The most distinctive feature of this site was a pair of neighbouring phenylalanines on one target helix, bordered by lysines on one side and by a greasy patch from a second helix on the other. The target was a STAS/SEC14 domain-containing protein from Gammaproteobacteria, and the binder was a three-helix miniprotein of 71 residues. Every structure here was modelled, and whether a change helped, hurt or did nothing to binding was likewise judged by computation, not by experiment.

Target sequence: MIESIPFPAGNVVGLRVDGRIGTEAYDAVRKTIDAKLATHDKLRIYVEVPAFDGMSAEAFFKDLKFGLKNWDRFEREAVVSDQSWVQNVLSVAAKLMPGVEVRSFAMAETEAAKEWICH
Starting binder sequence: QEEEAAREILRMIREAAEQAAEELENGNDIESAFYEFYLLFLYARENGKLNKKIIEKAIEIFDEVEEKLSQ

Structure prediction before any mutation:
Amino acid sequence: MIESIPFPAGNVVGLRVDGRIGTEAYDAVRKTIDAKLATHDKLRIYVEVPAFDGMSAEAFFKDLKFGLKNWDRFEREAVVSDQSWVQNVLSVAAKLMPGVEVRSFAMAETEAAKEWICH
Amino acid sequence: QEEEAAREILRMIREAAEQAAEELENGNDIESAFYEFYLLFLYARENGKLNKKIIEKAIEIFDEVEEKLSQ
Repeated sequence: MIESIPFPAGNVVGLRVDGRIGTEAYDAVRKTIDAKLATHDKLRIYVEVPAFDGMSAEAFFKDLKFGLKNWDRFEREAVVSDQSWVQNVLSVAAKLMPGVEVRSFAMAETEAAKEWICH
Repeated sequence: QEEEAAREILRMIREAAEQAAEELENGNDIESAFYEFYLLFLYARENGKLNKKIIEKAIEIFDEVEEKLSQ
């Protein structure tokens, strides 16, 4: 399930991922991101992940292709999760995308993450 | 030599994509799929093999793998 988290800044996309990401949920998020990319050169992503139980293969490859096509359209990403494997993936992702500032935060640090993504 | 290196990285990308598709269809190891792909792309970038042409071919590979999943 993916839910939107509102931010006052137009270049910030806020998401909460709890459980499994199906193709329809992914497609809905992409429409929002695509709309914002039409009016902003670079976006910032804030995502809370209390639980991630996987995603459909279709959603996975759609996201991977989107990232490869648009990696230079993002400047900051904050990921809030207590799951250790998330930190491992993000450490590699940060090295892959040196133009994007990527930080992980614990679930107890949600306020700090929201402050950081807006600065 | 560069063409040989490009074929090698694309072969690795195809193998990783097929493995990830199988893992995701079995409802299993999403973290491994993300981690291995990011490591593979980082390896390609550090060796000067991650360019626009390779990315376009990788996308074609992902399209082919996705098509097989619908079968």

The phenylalanines were the target's F60 and F61. In the starting model, binder helix 1 met them with A17, A21 and L24, helix 2 with residues including A33, F34 and F37, and helix 3 with F62, V65 and E66. Helix 2 also covered the target's V89, V92 and L96. Each variant below was compared with the working design, meaning the best design up to that point.

## Variant 1: V65->E + L69->V

The model said that V65->E + L69->V greatly strengthened the interface with the target, and the pair entered the working design. Both positions lay on binder helix 3. V65 had packed on the target's F61, and E65 still did. L69 had touched only A57, whereas V69 reached A57, E58 and F61. The smaller valine may have fitted better beside these residues, but the two mutations were not separated.

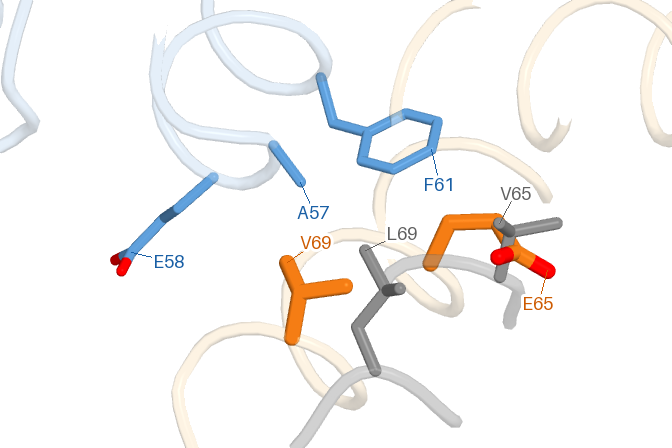
V65->E + L69->V near the target's A57, E58 and F61, with the old side chains in gray, the new ones in orange and the target's residues in blue. Here and below, any dashes link polar atoms that lie close in one sampled model; a bond that most other predictions lack is treated as absent in the text.

## Variant 2: L24->M + Y38->K

With L24->M + Y38->K, the overall complex was predicted to be much more loosely bound, and the working design stood. L24, on helix 1, had packed on the target's F52, M55 and F60 and shared a backbone-to-backbone hydrogen bond with M55. Y38, on helix 2, had packed on V89 and A93. The model could not place this variant reliably, so its new contacts are unknown. Putting a charged lysine against V89 and A93 was a likely cost, though L24->M may have contributed.

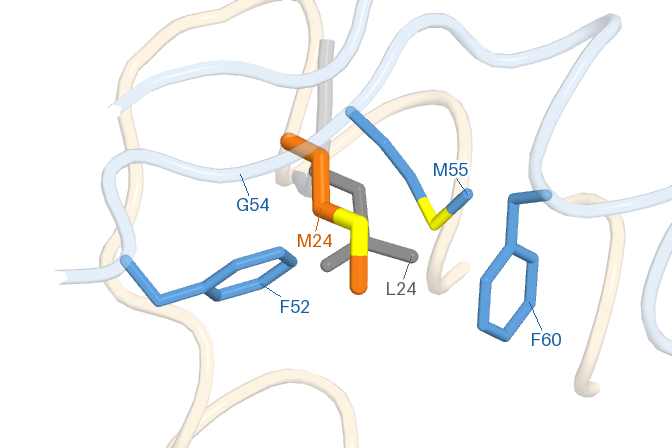
L24->M near the target's F52, G54, M55 and F60.

## Variant 3: Y38->K + F41->S

Introducing Y38->K + F41->S was predicted to give much looser binding, so neither mutation was kept. K38 exchanged the tyrosine's contacts with the target's V89 and A93 for one with V92. S41, also on helix 2, kept L96 but lost L68. Binder residues I30 and V69 also lost their contacts with G54 and F61. Two greasy aromatic side chains had become polar beside a greasy patch, which probably weakened the packing.

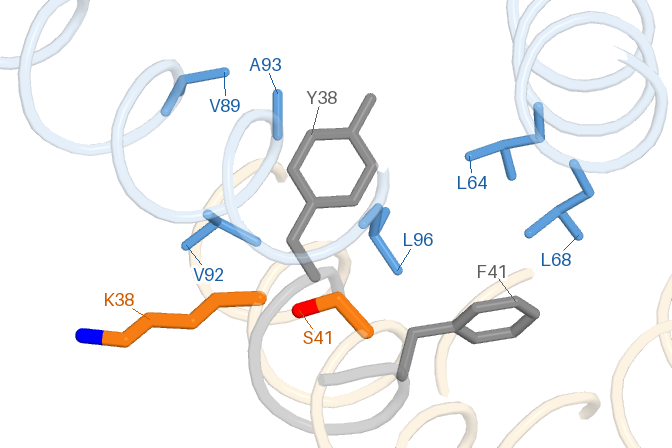
Y38->K + F41->S near the target's L64, L68, V89, V92, A93 and L96.

## Variant 4: I55->V + F62->V

The model said that I55->V + F62->V severely weakened the interface with the target, and the working design was unchanged. On helix 3, I55 had packed on the target's L68 and W71, and F62 on F61, L64, K65 and L68. No trustworthy placement emerged for the variant. Both replacements were smaller, and the loss of the broad F62 ring may have left the target's helix poorly covered, but the pair cannot be divided.

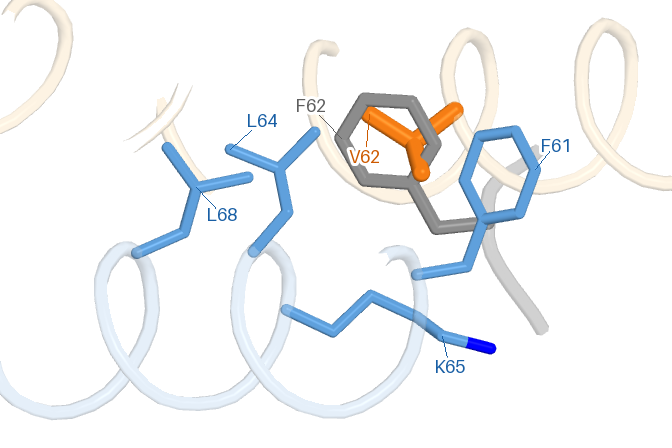
F62->V near the target's F61, L64, K65 and L68.

## Variant 5: Y38->L + F41->L

With Y38->L + F41->L, the overall complex was predicted to be more tightly bound, and both leucines were carried forward. L38 packed on the target's V92, A93 and L96 in place of the tyrosine's V89 and A93. L41 kept L96 but gave up L68, and the side chain of R45 lost a hydrogen bond to the backbone of L96. Leucine is greasy and flexible, which plausibly suited this patch, although the credit belongs to the pair.

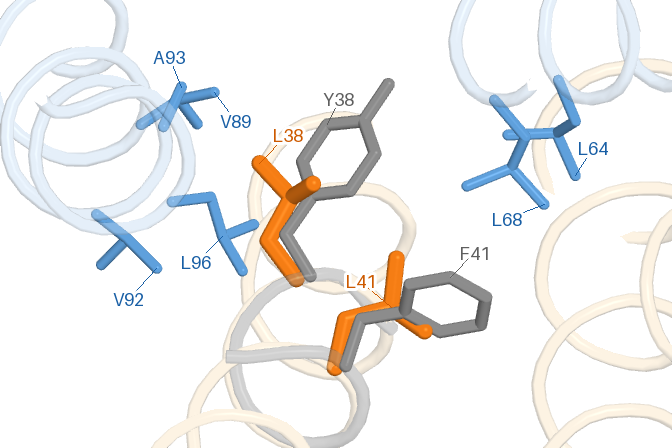
Y38->L + F41->L near the target's L64, L68, V89, V92, A93 and L96.

## Variant 6: A17->V + D63->W

Introducing A17->V + D63->W was predicted to give much looser binding, and the working design was retained. A17, on helix 1, had only grazed the target's F60, F61 and L64. D63, on helix 3, had packed on K65 and formed a salt bridge with it. The variant had no reliable modelled placement. Tryptophan carries no charge to pair with K65, a probable loss, but the added bulk at A17 could also have mattered.

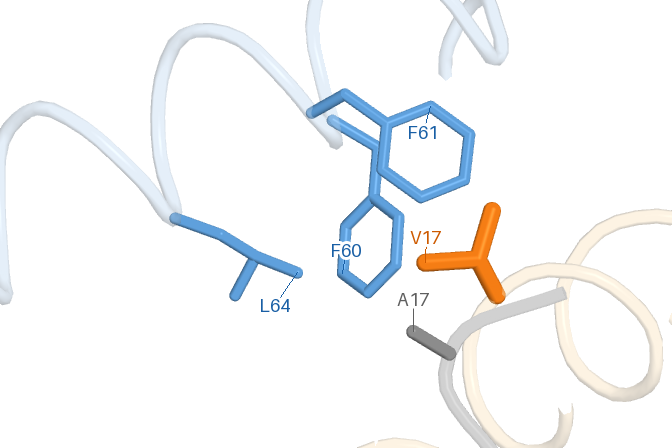
A17->V near the target's F60, F61 and L64, with the variant laid onto the earlier design's pose.

## Variant 7: E25->Y + L42->I

The model said that E25->Y + L42->I greatly weakened the interface with the target, so the mutations were dropped. E25, at the end of helix 1, had made a salt bridge with the target's R20, packed on S56 and bonded through its side chain to the backbone of A57. Y25 lost all three, keeping only the backbone hydrogen bonds to R20 and M55. On helix 2, I42 held K95 and L96 and added V92. The missing negative charge opposite R20 is the likelier explanation, though it was not tested alone.

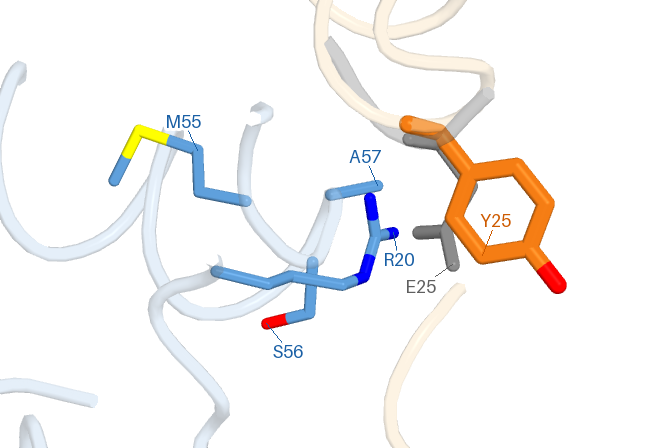
E25->Y near the target's R20, M55, S56 and A57.

## Variant 8: A21->W + V69->Y

With A21->W + V69->Y, the overall complex was predicted to be far more loosely bound, and the working design stayed as it was. A21, on helix 1, had packed on the target's A57, F60 and F61, while V69, on helix 3, had packed on A57 and E58. The variant could not be placed with confidence. Both mutations put large aromatic rings where small side chains had touched the target, so crowding is a reasonable inference.

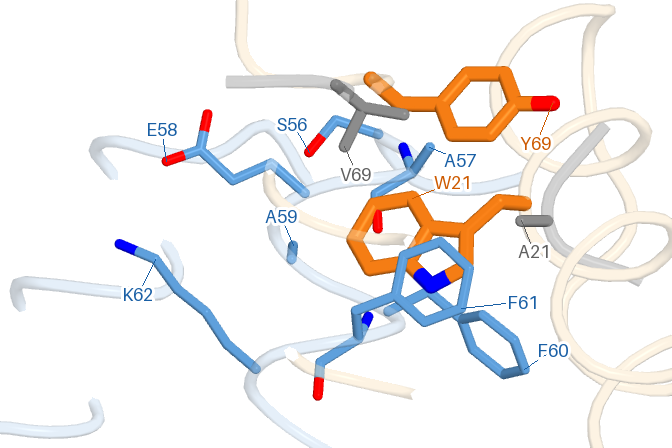
A21->W + V69->Y near the target's S56 to K62, with the variant laid onto the earlier design's pose.

## Variant 9: L24->I + R45->F

Introducing L24->I + R45->F was predicted to give much looser binding, and neither mutation was adopted. I24 kept the target's M55 and F60 and gained G54, but lost F52 and the backbone hydrogen bond with M55. E25 lost its own backbone bond to M55 as well. On helix 2, the side chain of R45 had bonded to the backbone of K95 and packed on L96 and P98; F45 touched W71 instead. Phenylalanine cannot replace arginine's hydrogen bond, but the blame remains shared.

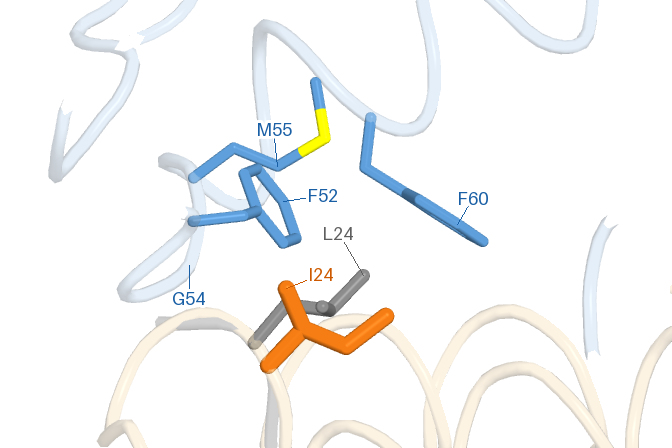
L24->I near the target's F52, G54, M55 and F60.

## Variant 10: E25->L + F62->L

The model said that E25->L + F62->L severely weakened the interface with the target, and the working design was kept. E25 still held the target's R20 by a salt bridge, and F62 still packed on F61, L64, K65 and L68. No dependable placement was obtained with the leucines. One mutation removed a charge and the other an aromatic ring, and either loss could account for the predicted drop.

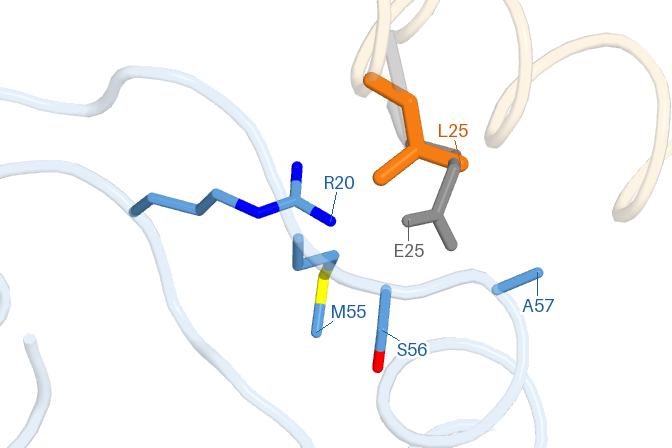
E25->L near the target's R20, M55, S56 and A57.

## Variant 11: R45->W + E65->W

With R45->W + E65->W, the overall complex was predicted to be much more loosely bound, and the working design did not change. R45 had bonded to the backbone of the target's K95 and packed on L96 and P98, while E65 had packed on F61. The model gave no reliable placement for the tryptophans. Both mutations exchanged a charged side chain for a bulky, uncharged one, which probably suited the site poorly, but their effects cannot be separated.

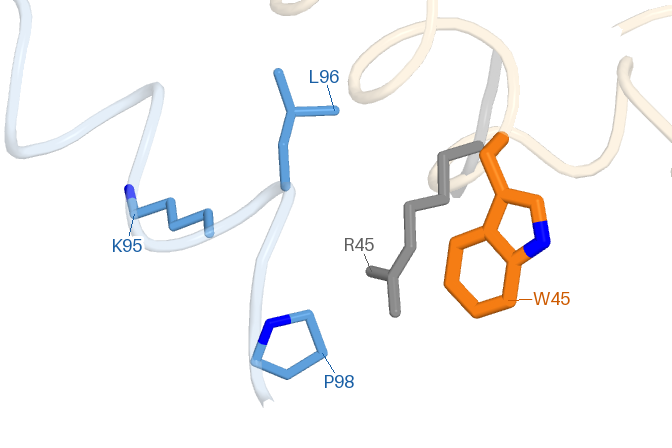
R45->W near the target's K95, L96 and P98, with the variant laid onto the earlier design's pose.

## Variant 12: I55->M + I59->V

Introducing I55->M + I59->V was predicted to leave binding about steady, and without a gain the working design was retained. Both positions were on helix 3. M55 of the binder made only slight contact with the target's L68, on which I55 had packed. V59 kept L68 and K69 but lost K65. All the side chains involved were greasy, which may explain why the exchange was tolerated.

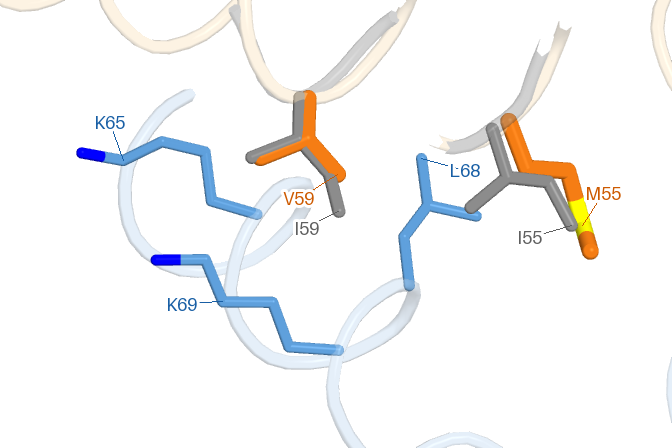
I55->M + I59->V near the target's K65, L68 and K69.

## Variant 13: A20->I + E66->D

The model said that A20->I + E66->D greatly weakened the interface with the target, so the pair was rejected. On helix 1, I20 still packed on the target's F60. On helix 3, D66 kept the salt bridge with K65 but lost the packing on K62, as might be expected of a shorter side chain. Nearby, A21 lost F60 and E25 lost S56. These modest changes do not fully explain so large a predicted drop.

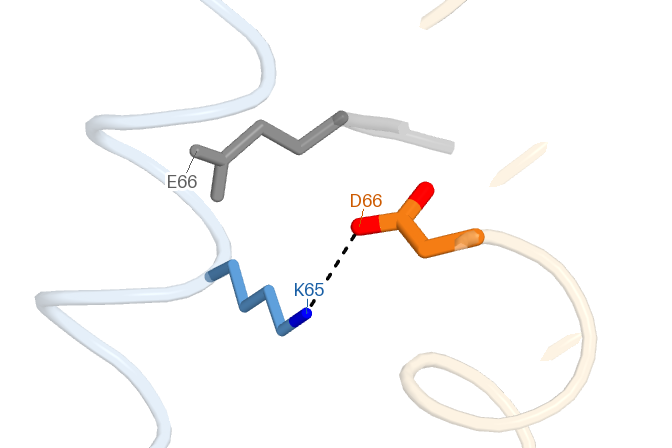
E66->D near the target's K65, with the old binder laid onto the new pose.

## Variant 14: E25->R + I30->M

With E25->R + I30->M, the overall complex was predicted to be far more loosely bound, and the working design remained. R25 kept no lasting contact with the target. M30, near the start of helix 2, touched E58 and F61 instead of F52, D53, G54 and W85. The whole binder shifted, and A20 and A21 lost their contacts with F60. Placing a positive charge near the target's R20 would be expected to repel, though I30->M may have added to the shift.

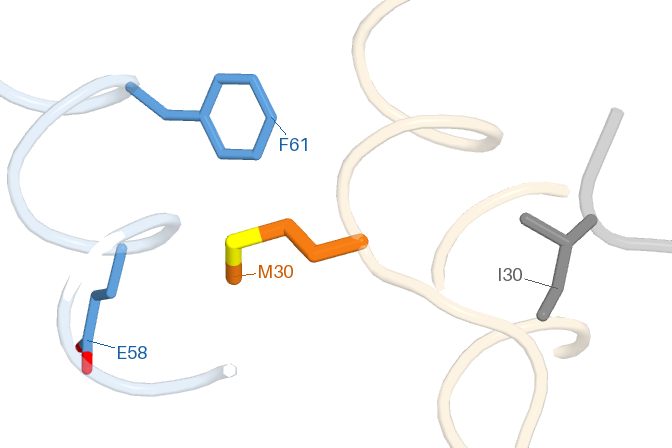
I30->M near the target's E58 and F61, with the old binder laid onto the new pose.

## Variant 15: M12->E + Y35->L

Introducing M12->E + Y35->L was predicted to give tighter binding, and both mutations were carried forward. Position 12, on helix 1, had no lasting contact with the target before or after. On helix 2, Y35 had packed on the target's N88 and V92, whereas L35 packed on V89 and V92. Leucine's greasy side chain plausibly suited the two valines, but a contribution from E12 cannot be excluded.

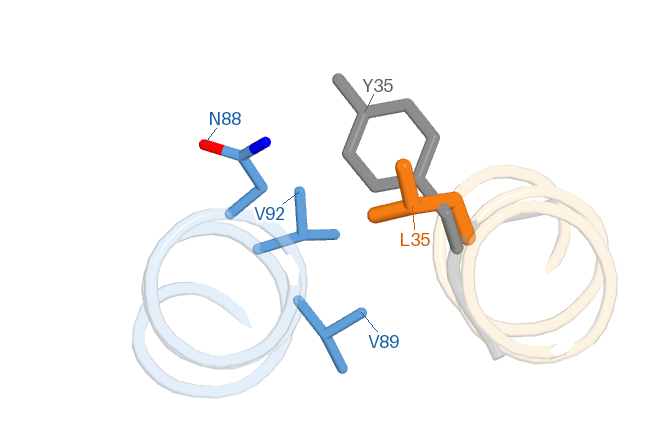
Y35->L near the target's N88, V89 and V92.

## Variant 16: I55->V + F62->Y

The model said that I55->V + F62->Y weakened the interface with the target, and the working design was kept. V55 still packed on the target's L68, and Y62 still met F61, L64, K65 and L68. The contacts therefore do not explain the loss. The hydroxyl group that tyrosine adds may have been unwelcome in this largely greasy setting, but I55->V could also have contributed.

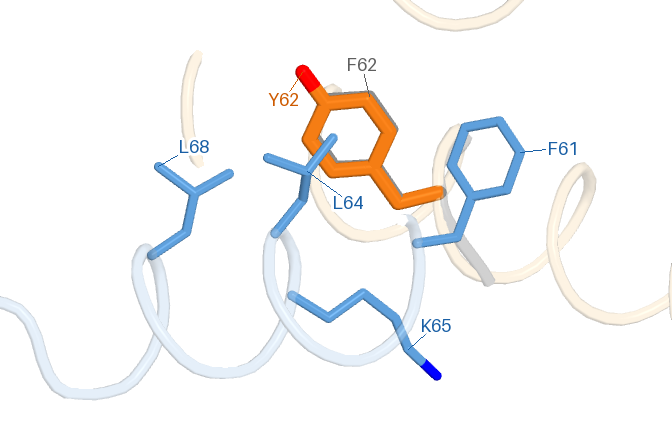
F62->Y near the target's F61, L64, K65 and L68.

## Variant 17: I30->L + F34->L

With I30->L + F34->L, the overall complex was predicted to be much more loosely bound, and neither leucine was adopted. On helix 2, I30 had packed on the target's F52, D53 and W85, and F34 on F52, W85 and V89. The variant had no trustworthy placement. Losing the aromatic ring of F34 beside F52 and W85 is a plausible cause, although I30 changed too.

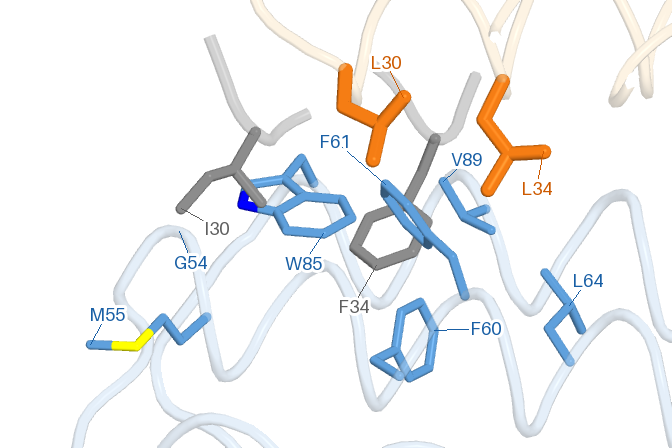
I30->L + F34->L near the target's G54, M55, F60, F61, L64, W85 and V89.

## Variant 18: F34->D + L39->R

Introducing F34->D + L39->R was predicted to give far looser binding, and the working design stood. F34 had packed on the target's F52, W85 and V89, and L39, also on helix 2, on V92. Again the model found no dependable placement. Both mutations set charges against greasy target residues, a likely penalty at either position.

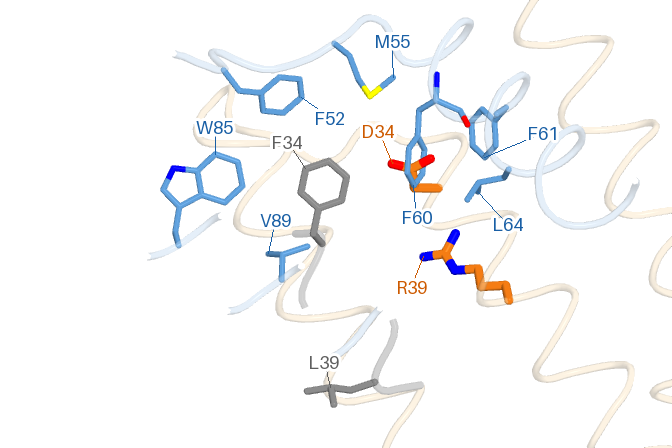
F34->D + L39->R near the target's F52, M55, F60, F61, L64, W85 and V89, with the variant laid onto the earlier design's pose.

## What the site wanted from a binder

The best design overall was the one from variant 15, which joined V65->E, L69->V, Y38->L, F41->L, M12->E and Y35->L. It was predicted to bind far better than the starting design.

Final binder sequence: QEEEAAREILREIREAAEQAAEELENGNDIESAFLEFLLLLLYARENGKLNKKIIEKAIEIFDEEEEKVSQ

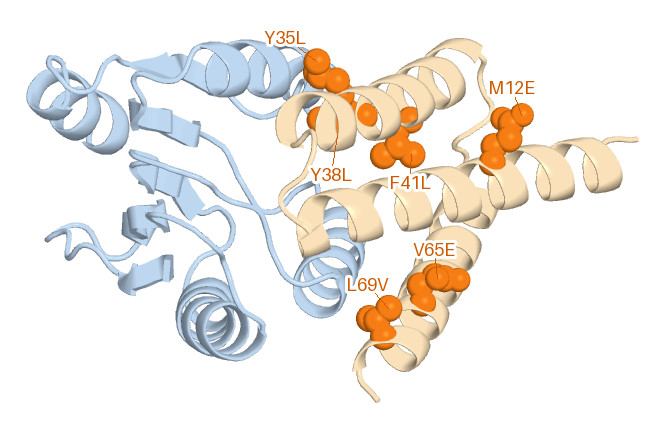
The whole final complex, with the target in pale blue, the binder in pale orange and the side chains that differ from the start as orange spheres.

The predictions favored a greasy helix 2 against the target's V89, V92, A93 and L96. Leucines at 35, 38 and 41 came with gains, whereas lysine at 38 appeared in two poor variants. F34 was best left aromatic beside F52 and W85, since variants with leucine or aspartate there fared badly.

On helix 3, the predictions favored phenylalanine at 62 over valine, leucine or tyrosine, and a small valine at 69 over tyrosine. Positions 55 and 59 seemed more forgiving of greasy exchanges, at least as I55->M + I59->V. On helix 1, A17, A20 and A21 were best kept small near F60 and F61.

Charge mattered at the edges. The predictions favored glutamate at 25 facing the target's R20, acids at 63 and 66 facing K65, and arginine at 45 reaching the backbone of K95. The changes to avoid were bulk at the alanines, charge within the greasy patch, and loss of these polar partners. Because every variant carried two mutations, each lesson about a single position remains an inference.